The site on this TF-B3 domain-containing protein from Acereae poses a problem of mixed chemistry. Acidic and basic side chains lie close together across strands, helices and loops, with hydrophobic groups among them, so an antibody Fv that complements one charge risks approaching another of its own sign.

Target sequence: MEIFSKFLTETDIKARLTVPTHALMHFNMPVGDNNVELFPRDSDGNEWRFRCYTRPNGHPKPAFTTGWLDFVRVKGLQIGDQVTFSNEDEAGVVPQYRIRATRTITLFGEQHVIDLPQQFAPNA

Starting Fv: VH: EVQLVQSGAEVKKPGSSVKVSCKASGYTYRSLIISWVRQAPGQGLEWMGEIDAIYGSTYYAQKFQGRVTITADESTSTAYMELSSLRSEDTAVYYCAREPTVELLSKLYWGQGTLVTVSS VL: NFMLTQPHSVSESPGKTVTISCTRSSGSIGRYTVQWYQQRPGSAPTTVIYRNNRRPSGVPDRFSGSIDSSSNSASLTISGLKTEDEADYYCQSSDSSGTIKVFGGGTKLTVL

Backbone model:
Amino acid sequence: MEIFSKFLTETDIKARLTVPTHALMHFNMPVGDNNVELFPRDSDGNEWRFRCYTRPNGHPKPAFTTGWLDFVRVKGLQIGDQVTFSNEDEAGVVPQYRIRATRTITLFGEQHVIDLPQQFAPNA
Amino acid sequence: EVQLVQSGAEVKKPGSSVKVSCKASGYTYRSLIISWVRQAPGQGLEWMGEIDAIYGSTYYAQKFQGRVTITADESTSTAYMELSSLRSEDTAVYYCAREPTVELLSKLYWGQGTLVTVSS
Amino acid sequence: NFMLTQPHSVSESPGKTVTISCTRSSGSIGRYTVQWYQQRPGSAPTTVIYRNNRRPSGVPDRFSGSIDSSSNSASLTISGLKTEDEADYYCQSSDSSGTIKVFGGGTKLTVL
């Protein structure tokens, strides 16, 4: 089940992934806490560690902070690319999160959505 | 390869402060998450706190809240741990460690440790 | 606010299997990830298990981790024991926020 999908903005590329507030209900954020760790698997099969942070005082404005900019770099994400975050096992005790990064291209007048593969070796 | 190099051993008097540095070299990631762990002689590991250097977010074990300050300088890839109001029981080896954000880098990188001795 | 309890020591013969337990005092063990660290004398710790049951590259598959919800505990299992496995082993997990970490008291493994 898709939890959210968005096209990336400059803030998402340079700082943090802003996340729709409705996504929080899918992350099992502990009561009274402002952080939860999420371990989505990407389309290359790699598992990522993100912290999802919410503001302590006021309206939630959730964001992926820790780990997100490494994902941007490794996938070569740009403004206008699309990220889709989903849970493949909603009935399971442990979520099976997936994160998919895609770019829309035009070939011969037709739009095609392509998956963005790993662009970097992690230590290069 | 990523390496964490810590500052040298220190001898301190009770009531003073110590500041230990931890420089990451060979760094190819944008994020820098540094934890601090200490180990008194003959004792186990004790988590002190951490910093995410990009966001400035810090988290401290309750035991050290108010005495420990963890800072970072992203431009030099260096984290710092300062422990104040030192006592003899603060004598320990202090380690920094960097945690991975992706499965491809499943290695946890540890510094070599810094011995801090508190004696009168 | 919780503790992780490990046995103080365990011993077993080369070639045999040993299991080291790590019991969480409050909160469900399965809710928070468990890491296992090996520390040889005079050395910094190294990770042998992360996220309950995953091995970093270079860690032999004879190291395995598991979770038992009924006893609220995690276990490190080392099969085919070698003399080089003689070390201190620490479990580690996080509090309800996911950001504060706690180590177990450590277990000295002796290979006789």

Structures and outcomes alike are computed, with a prediction rather than an assay deciding each comparison. Residues are numbered sequentially along each chain.

## Heavy-chain L104N

Heavy-chain L104N, in CDR-H3, comes out ahead of the starting design in the prediction. Leucine rests against target N46 and P122, whereas asparagine keeps only N46, and heavy-chain E103 loses a hydrogen bond to the target E47 backbone. These losses do not explain the improvement, but the variant becomes the running best.

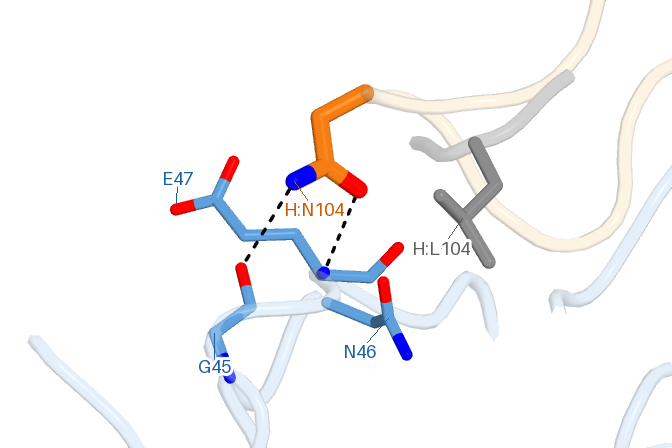
Heavy-chain L104N near target G45, N46 and E47, with the old binder laid onto the new pose (old side chain gray, new orange, target residues blue). Each close-up shows one of several predicted models, with close polar atoms joined by dashes; a bond that most other predictions lack is treated as absent in the text.

## Heavy-chain T101D and light-chain R51I

This pair falls far behind the running best. Heavy-chain T101, in CDR-H3, pairs its backbone with target R49, touches G67 and hydrogen-bonds to D70. Light-chain R51, in CDR-L2, lies against target F39 and forms a salt bridge with E47. The variant cannot be placed reliably, so its contacts are unknown. A carboxylate near target D70 and removal of the salt bridge are both plausible costs.

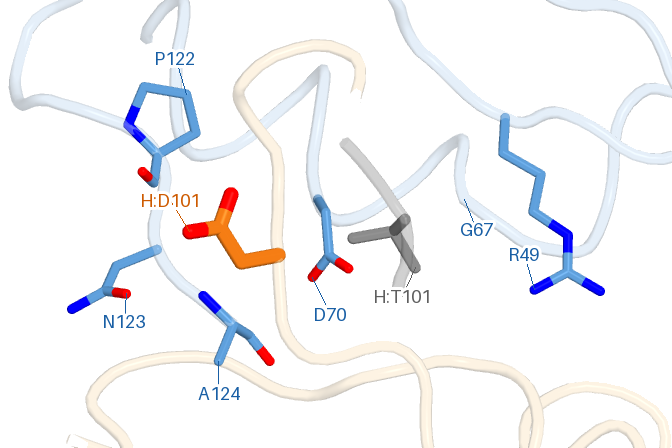
Heavy-chain T101D laid onto the earlier design's pose, near target R49, G67 and D70.

## Heavy-chain R30F/V102I and light-chain T33Y

The prediction puts this variant far ahead, and all three mutations are carried forward. In CDR-H1, an arginine that only grazes target D70 and R73 gives way to a phenylalanine seated against D70 and V74. In CDR-H3, isoleucine keeps valine's contact with target W48 and trades P122 for N46. In CDR-L1, threonine scarcely reaches target F39, while tyrosine lies against F39 and E47 and hydrogen-bonds to the latter.

Light-chain S97 also exchanges a hydrogen bond to target D33 for backbone pairing with E37. Fuller coverage of nonpolar surface probably helps, although no mutation can be credited alone.

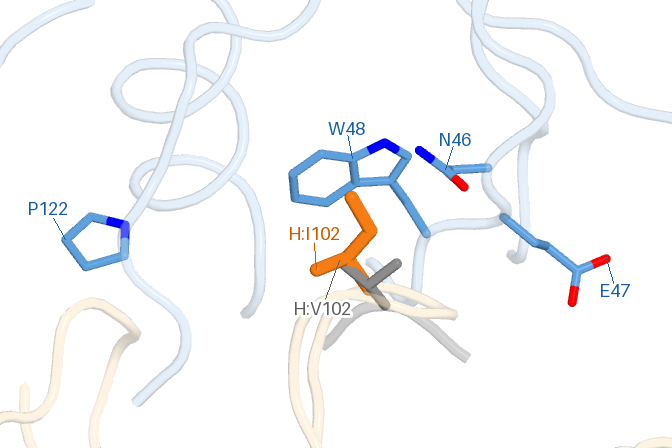
Heavy-chain V102I with target N46, E47, W48 and P122.

## Heavy-chain N104L and light-chain Y32R

Together these mutations come out ahead and form the new running best. Restoring leucine replaces a hydrogen bond to target N46 with marginal contact at N46 and Q118. In CDR-L1, Y32 has no steady partner, but arginine donates a hydrogen bond to the target E37 backbone, and nearby light-chain G30 gains backbone pairing with target V94. Since leucine alone trailed asparagine earlier, arginine is the likelier contributor, though it is not tested separately.

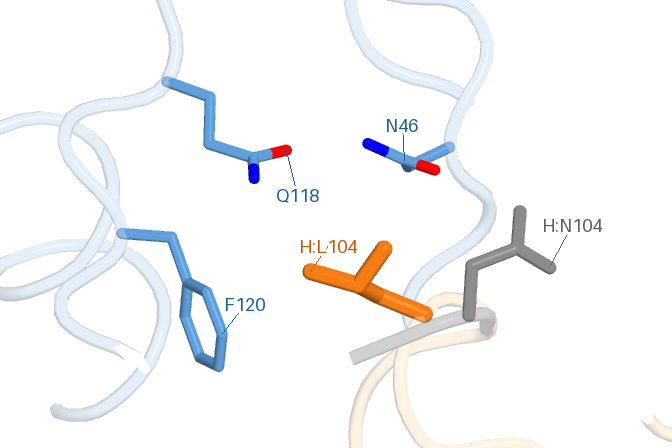
Heavy-chain N104L with target N46, Q118 and F120.

## Light-chain S97E

Light-chain S97E, in CDR-L3, lands far behind in the prediction. Glutamate retains serine's contact with target P30, loses the backbone pairing with E37 and brings its charge close to D33. Light-chain contacts with target V94 also disappear, as does the salt bridge from light-chain K101 to target E37. Added bulk and repulsion may together displace the light-chain loops.

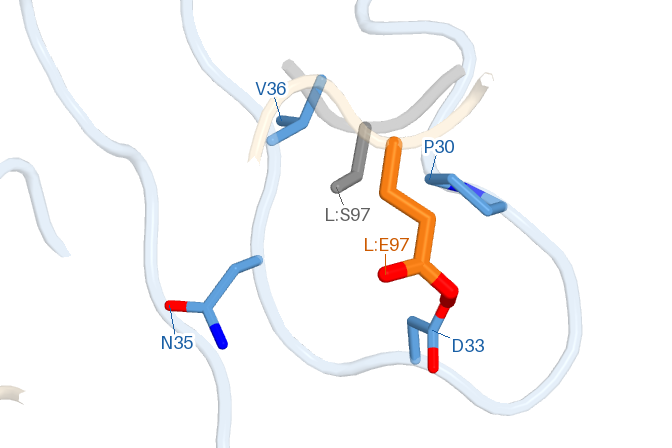
Light-chain S97E with target P30, D33, N35 and V36.

## Heavy-chain D52N and light-chain Y33R

This combination trails the running best by a wide margin. Heavy-chain D52, in CDR-H2, hydrogen-bonds to target T66, while light-chain Y33 engages target F39, E47 and V94. The variant yields no dependable binding geometry. Neutralizing the aspartate or removing the aromatic ring could be responsible, and the effects cannot be separated.

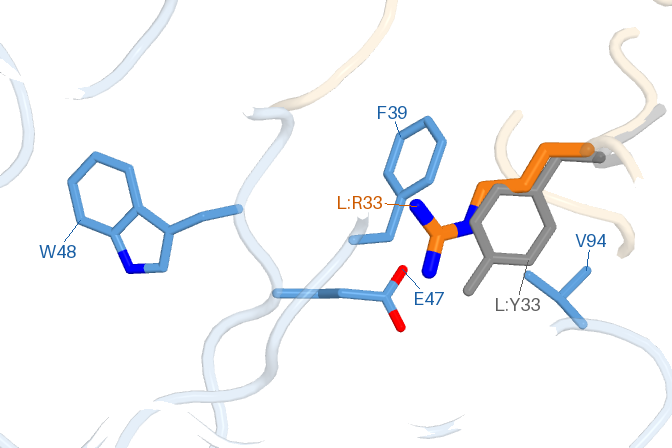
Light-chain Y33R laid onto the earlier design's pose, near target F39, E47 and V94.

## Light-chain G98E

With light-chain G98E, the design comes out far behind. The CDR-L3 glycine only brushes target E37, whereas glutamate presses against E37 and F39. Meanwhile, light-chain G30 and Y33 lose target V94, and light-chain R32 loses its bond to the target E37 backbone. Fitting a side chain here appears to come at the expense of CDR-L1.

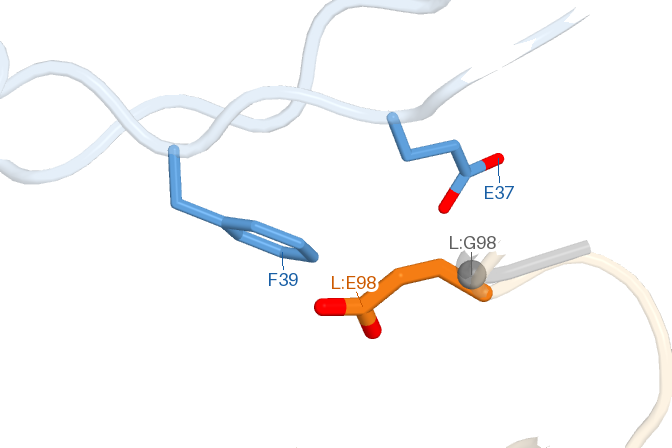
Light-chain G98E with target E37 and F39.

## Light-chain S97L

Light-chain S97L comes out behind in the prediction. Leucine preserves the contact with target P30 and the backbone pairing with E37, and additionally reaches D33 and V36. The extra contact brings no benefit, perhaps because it puts nonpolar bulk beside an aspartate. The setback is smaller than with glutamate, consistent with charge adding to a size penalty.

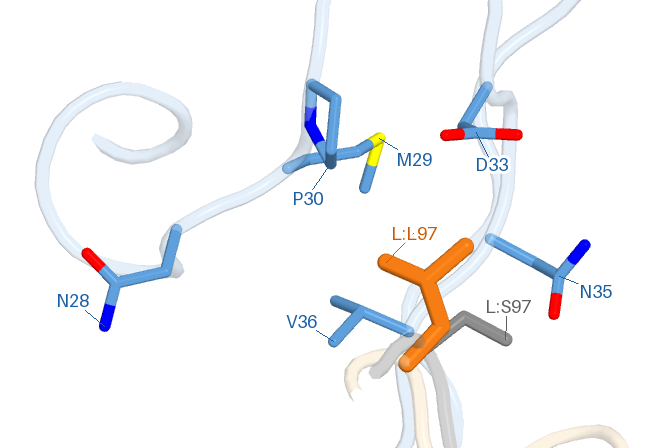
Light-chain S97L with target P30, D33, V36 and their neighbours.

## Light-chain R31Y/R51A

The prediction places light-chain R31Y/R51A far behind. At CDR-L1 position 31, both arginine and tyrosine merely skim the target around V93 and V94. In CDR-L2, alanine gives up all of arginine's interactions: packing against target F39 and E47, a hydrogen bond to the E47 backbone and a salt bridge to its side chain. Light-chain G30 and Y33 also lose target V94. R51A looks the more costly mutation, but this remains an inference.

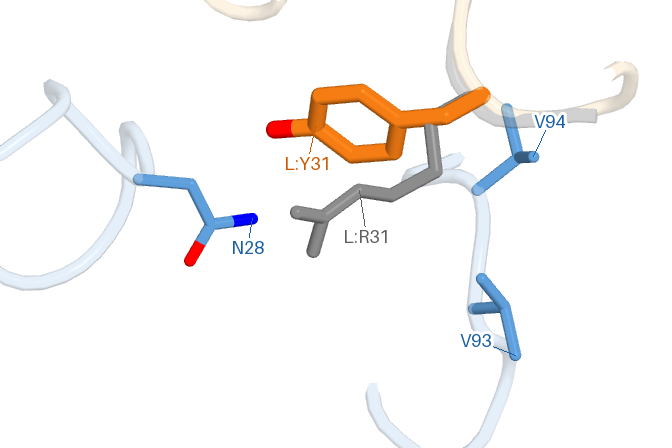
Light-chain R31Y with target N28, V93 and V94.

## Heavy-chain Y29L

Heavy-chain Y29L, in CDR-H1, finishes behind the running best. Tyrosine rests against target F120; leucine loses that contact and instead hydrogen-bonds through its backbone to R73. Heavy-chain I102 and L105 gain contacts with target P122 and N123, respectively, which apparently do not compensate for the aromatic pairing.

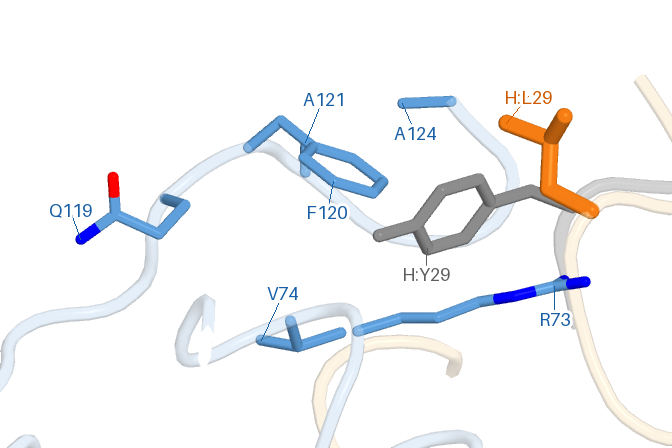
Heavy-chain Y29L with target R73, V74, F120 and nearby residues.

## Heavy-chain L104M and light-chain G98L

This variant drops far behind in the prediction. Methionine in CDR-H3 reaches target P122 in place of leucine's faint contacts with N46 and Q118. The new CDR-L3 leucine meets target V36, where glycine only grazed E37. Heavy-chain E50 loses its salt bridge to target R49, heavy-chain Y59 leaves target N35, and light-chain G30 no longer pairs with target V94. As with G98E, the result suggests a need for glycine, although methionine may share the cost.

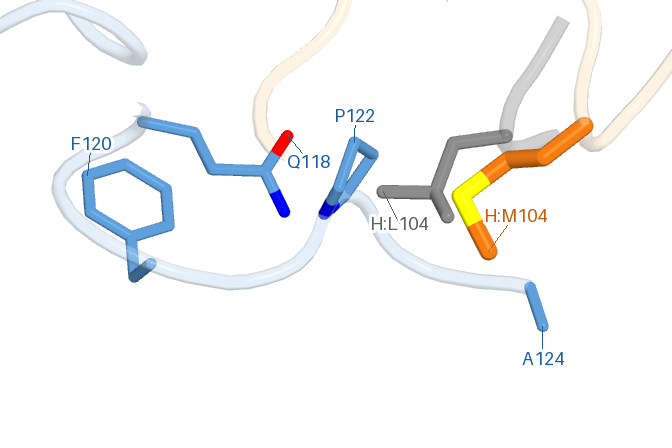
Heavy-chain L104M with target Q118, F120, P122 and A124.

## Light-chain G30L

Light-chain G30L comes out about level with the running best and is not carried forward. Both residues pair with the target V94 backbone, and heavy-chain L105 gains a contact with target P122. This CDR-L1 position acts through its main chain, which may explain why it tolerates leucine.

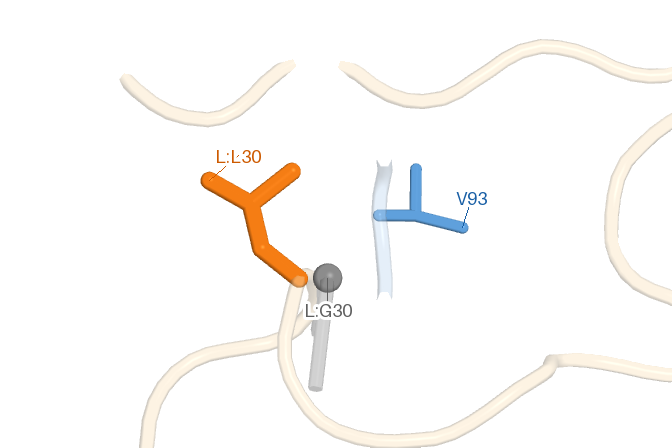
Light-chain G30L beside target V93.

## Heavy-chain T101Y

Heavy-chain T101Y ends up far behind. Backbone pairing with target R49 survives, but threonine's contact with G67 and hydrogen bond to D70 do not. The ring instead lies against target W48 and D70, with a hydrogen bond to the N123 backbone. Heavy-chain F30 loses target V74, and heavy-chain E50 loses its salt bridge to target R49. Tyrosine seems too large to fit without disturbing its surroundings.

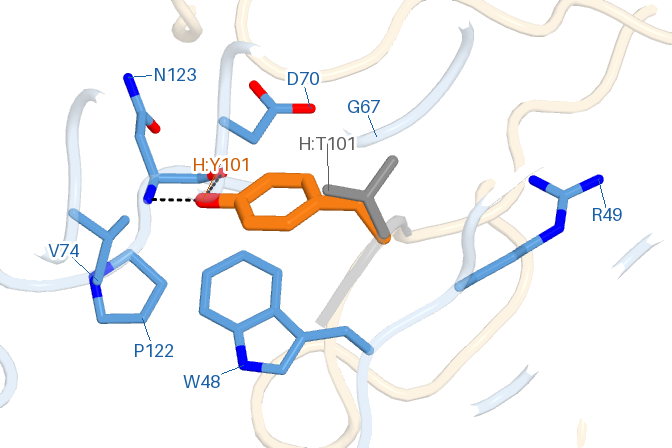
Heavy-chain T101Y with target W48, R49, G67, D70 and N123.

## Light-chain S97Y

The prediction leaves light-chain S97Y far behind. Tyrosine keeps serine's interactions with target P30 and E37 and adds contact with D33. Heavy-chain Y59 gains a hydrogen bond to target R51, but light-chain T99 loses its bond to target N35, and light-chain K101 its salt bridge to target E37. Acidic, aliphatic and aromatic replacements all trail serine, suggesting that small size matters here.

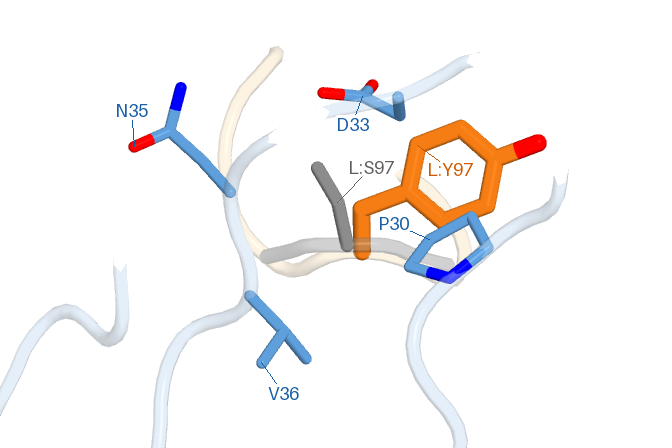
Light-chain S97Y with target P30, D33, N35 and V36.

## Heavy-chain F30H/Y55H

Heavy-chain F30H/Y55H comes out far behind the running best. Where phenylalanine covers target D70 and V74, histidine hardly reaches D70. In CDR-H2, histidine keeps tyrosine's contact with target T65 and adds Y53, but loses the hydrogen bond to the A15 backbone. The salt bridge from heavy-chain E50 to target R49 also breaks. Histidine may be too polar at the first position and too short at the second, though neither is tested alone.

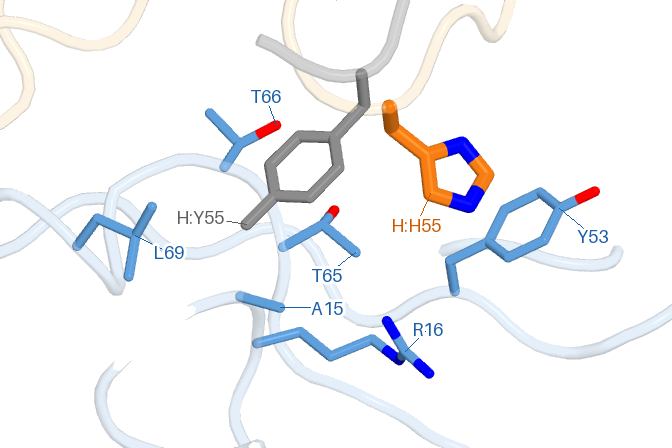
Heavy-chain Y55H with target A15, Y53, T65 and nearby residues.

## Overall best and site preferences

The best design combines heavy-chain R30F/V102I with light-chain Y32R/T33Y, with heavy-chain position 104 back at leucine. It comes out far ahead of the start, and its interface is predicted with confidence.

Final Fv: VH: EVQLVQSGAEVKKPGSSVKVSCKASGYTYFSLIISWVRQAPGQGLEWMGEIDAIYGSTYYAQKFQGRVTITADESTSTAYMELSSLRSEDTAVYYCAREPTIELLSKLYWGQGTLVTVSS VL: NFMLTQPHSVSESPGKTVTISCTRSSGSIGRRYVQWYQQRPGSAPTTVIYRNNRRPSGVPDRFSGSIDSSSNSASLTISGLKTEDEADYYCQSSDSSGTIKVFGGGTKLTVL

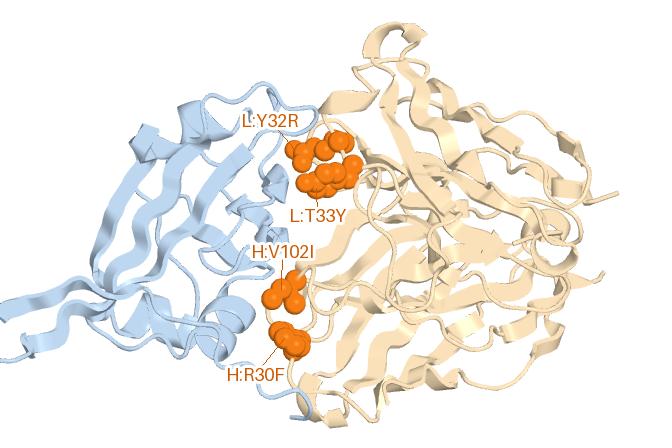
The final complex, with the target pale blue, the binder pale orange and side chains that differ from the start as orange spheres.

On the heavy chain, the predictions favor aromatic residues at 29 and 30, facing target F120 and V74, and tyrosine at 55, reaching the target A15 backbone. They favor compact, neutral threonine at 101 beside target D70. The best design also sets heavy-chain I102 against target W48, pairs the heavy-chain E103 backbone with target E47, and meets target R49 with heavy-chain E50 and E99.

On the light chain, the favored arrangement has Y33 and R51 around target F39 and E47, R32 at the target E37 backbone, and small residues at 97 and 98. Several of these preferences rest on combined mutations.

The predictions argue against bulk or negative charge at light-chain 97 and 98 or heavy-chain 101, and against stripping the partners of target E47. New contacts with target P122 and N123 do not appear to repay disruption of the rest of the interface.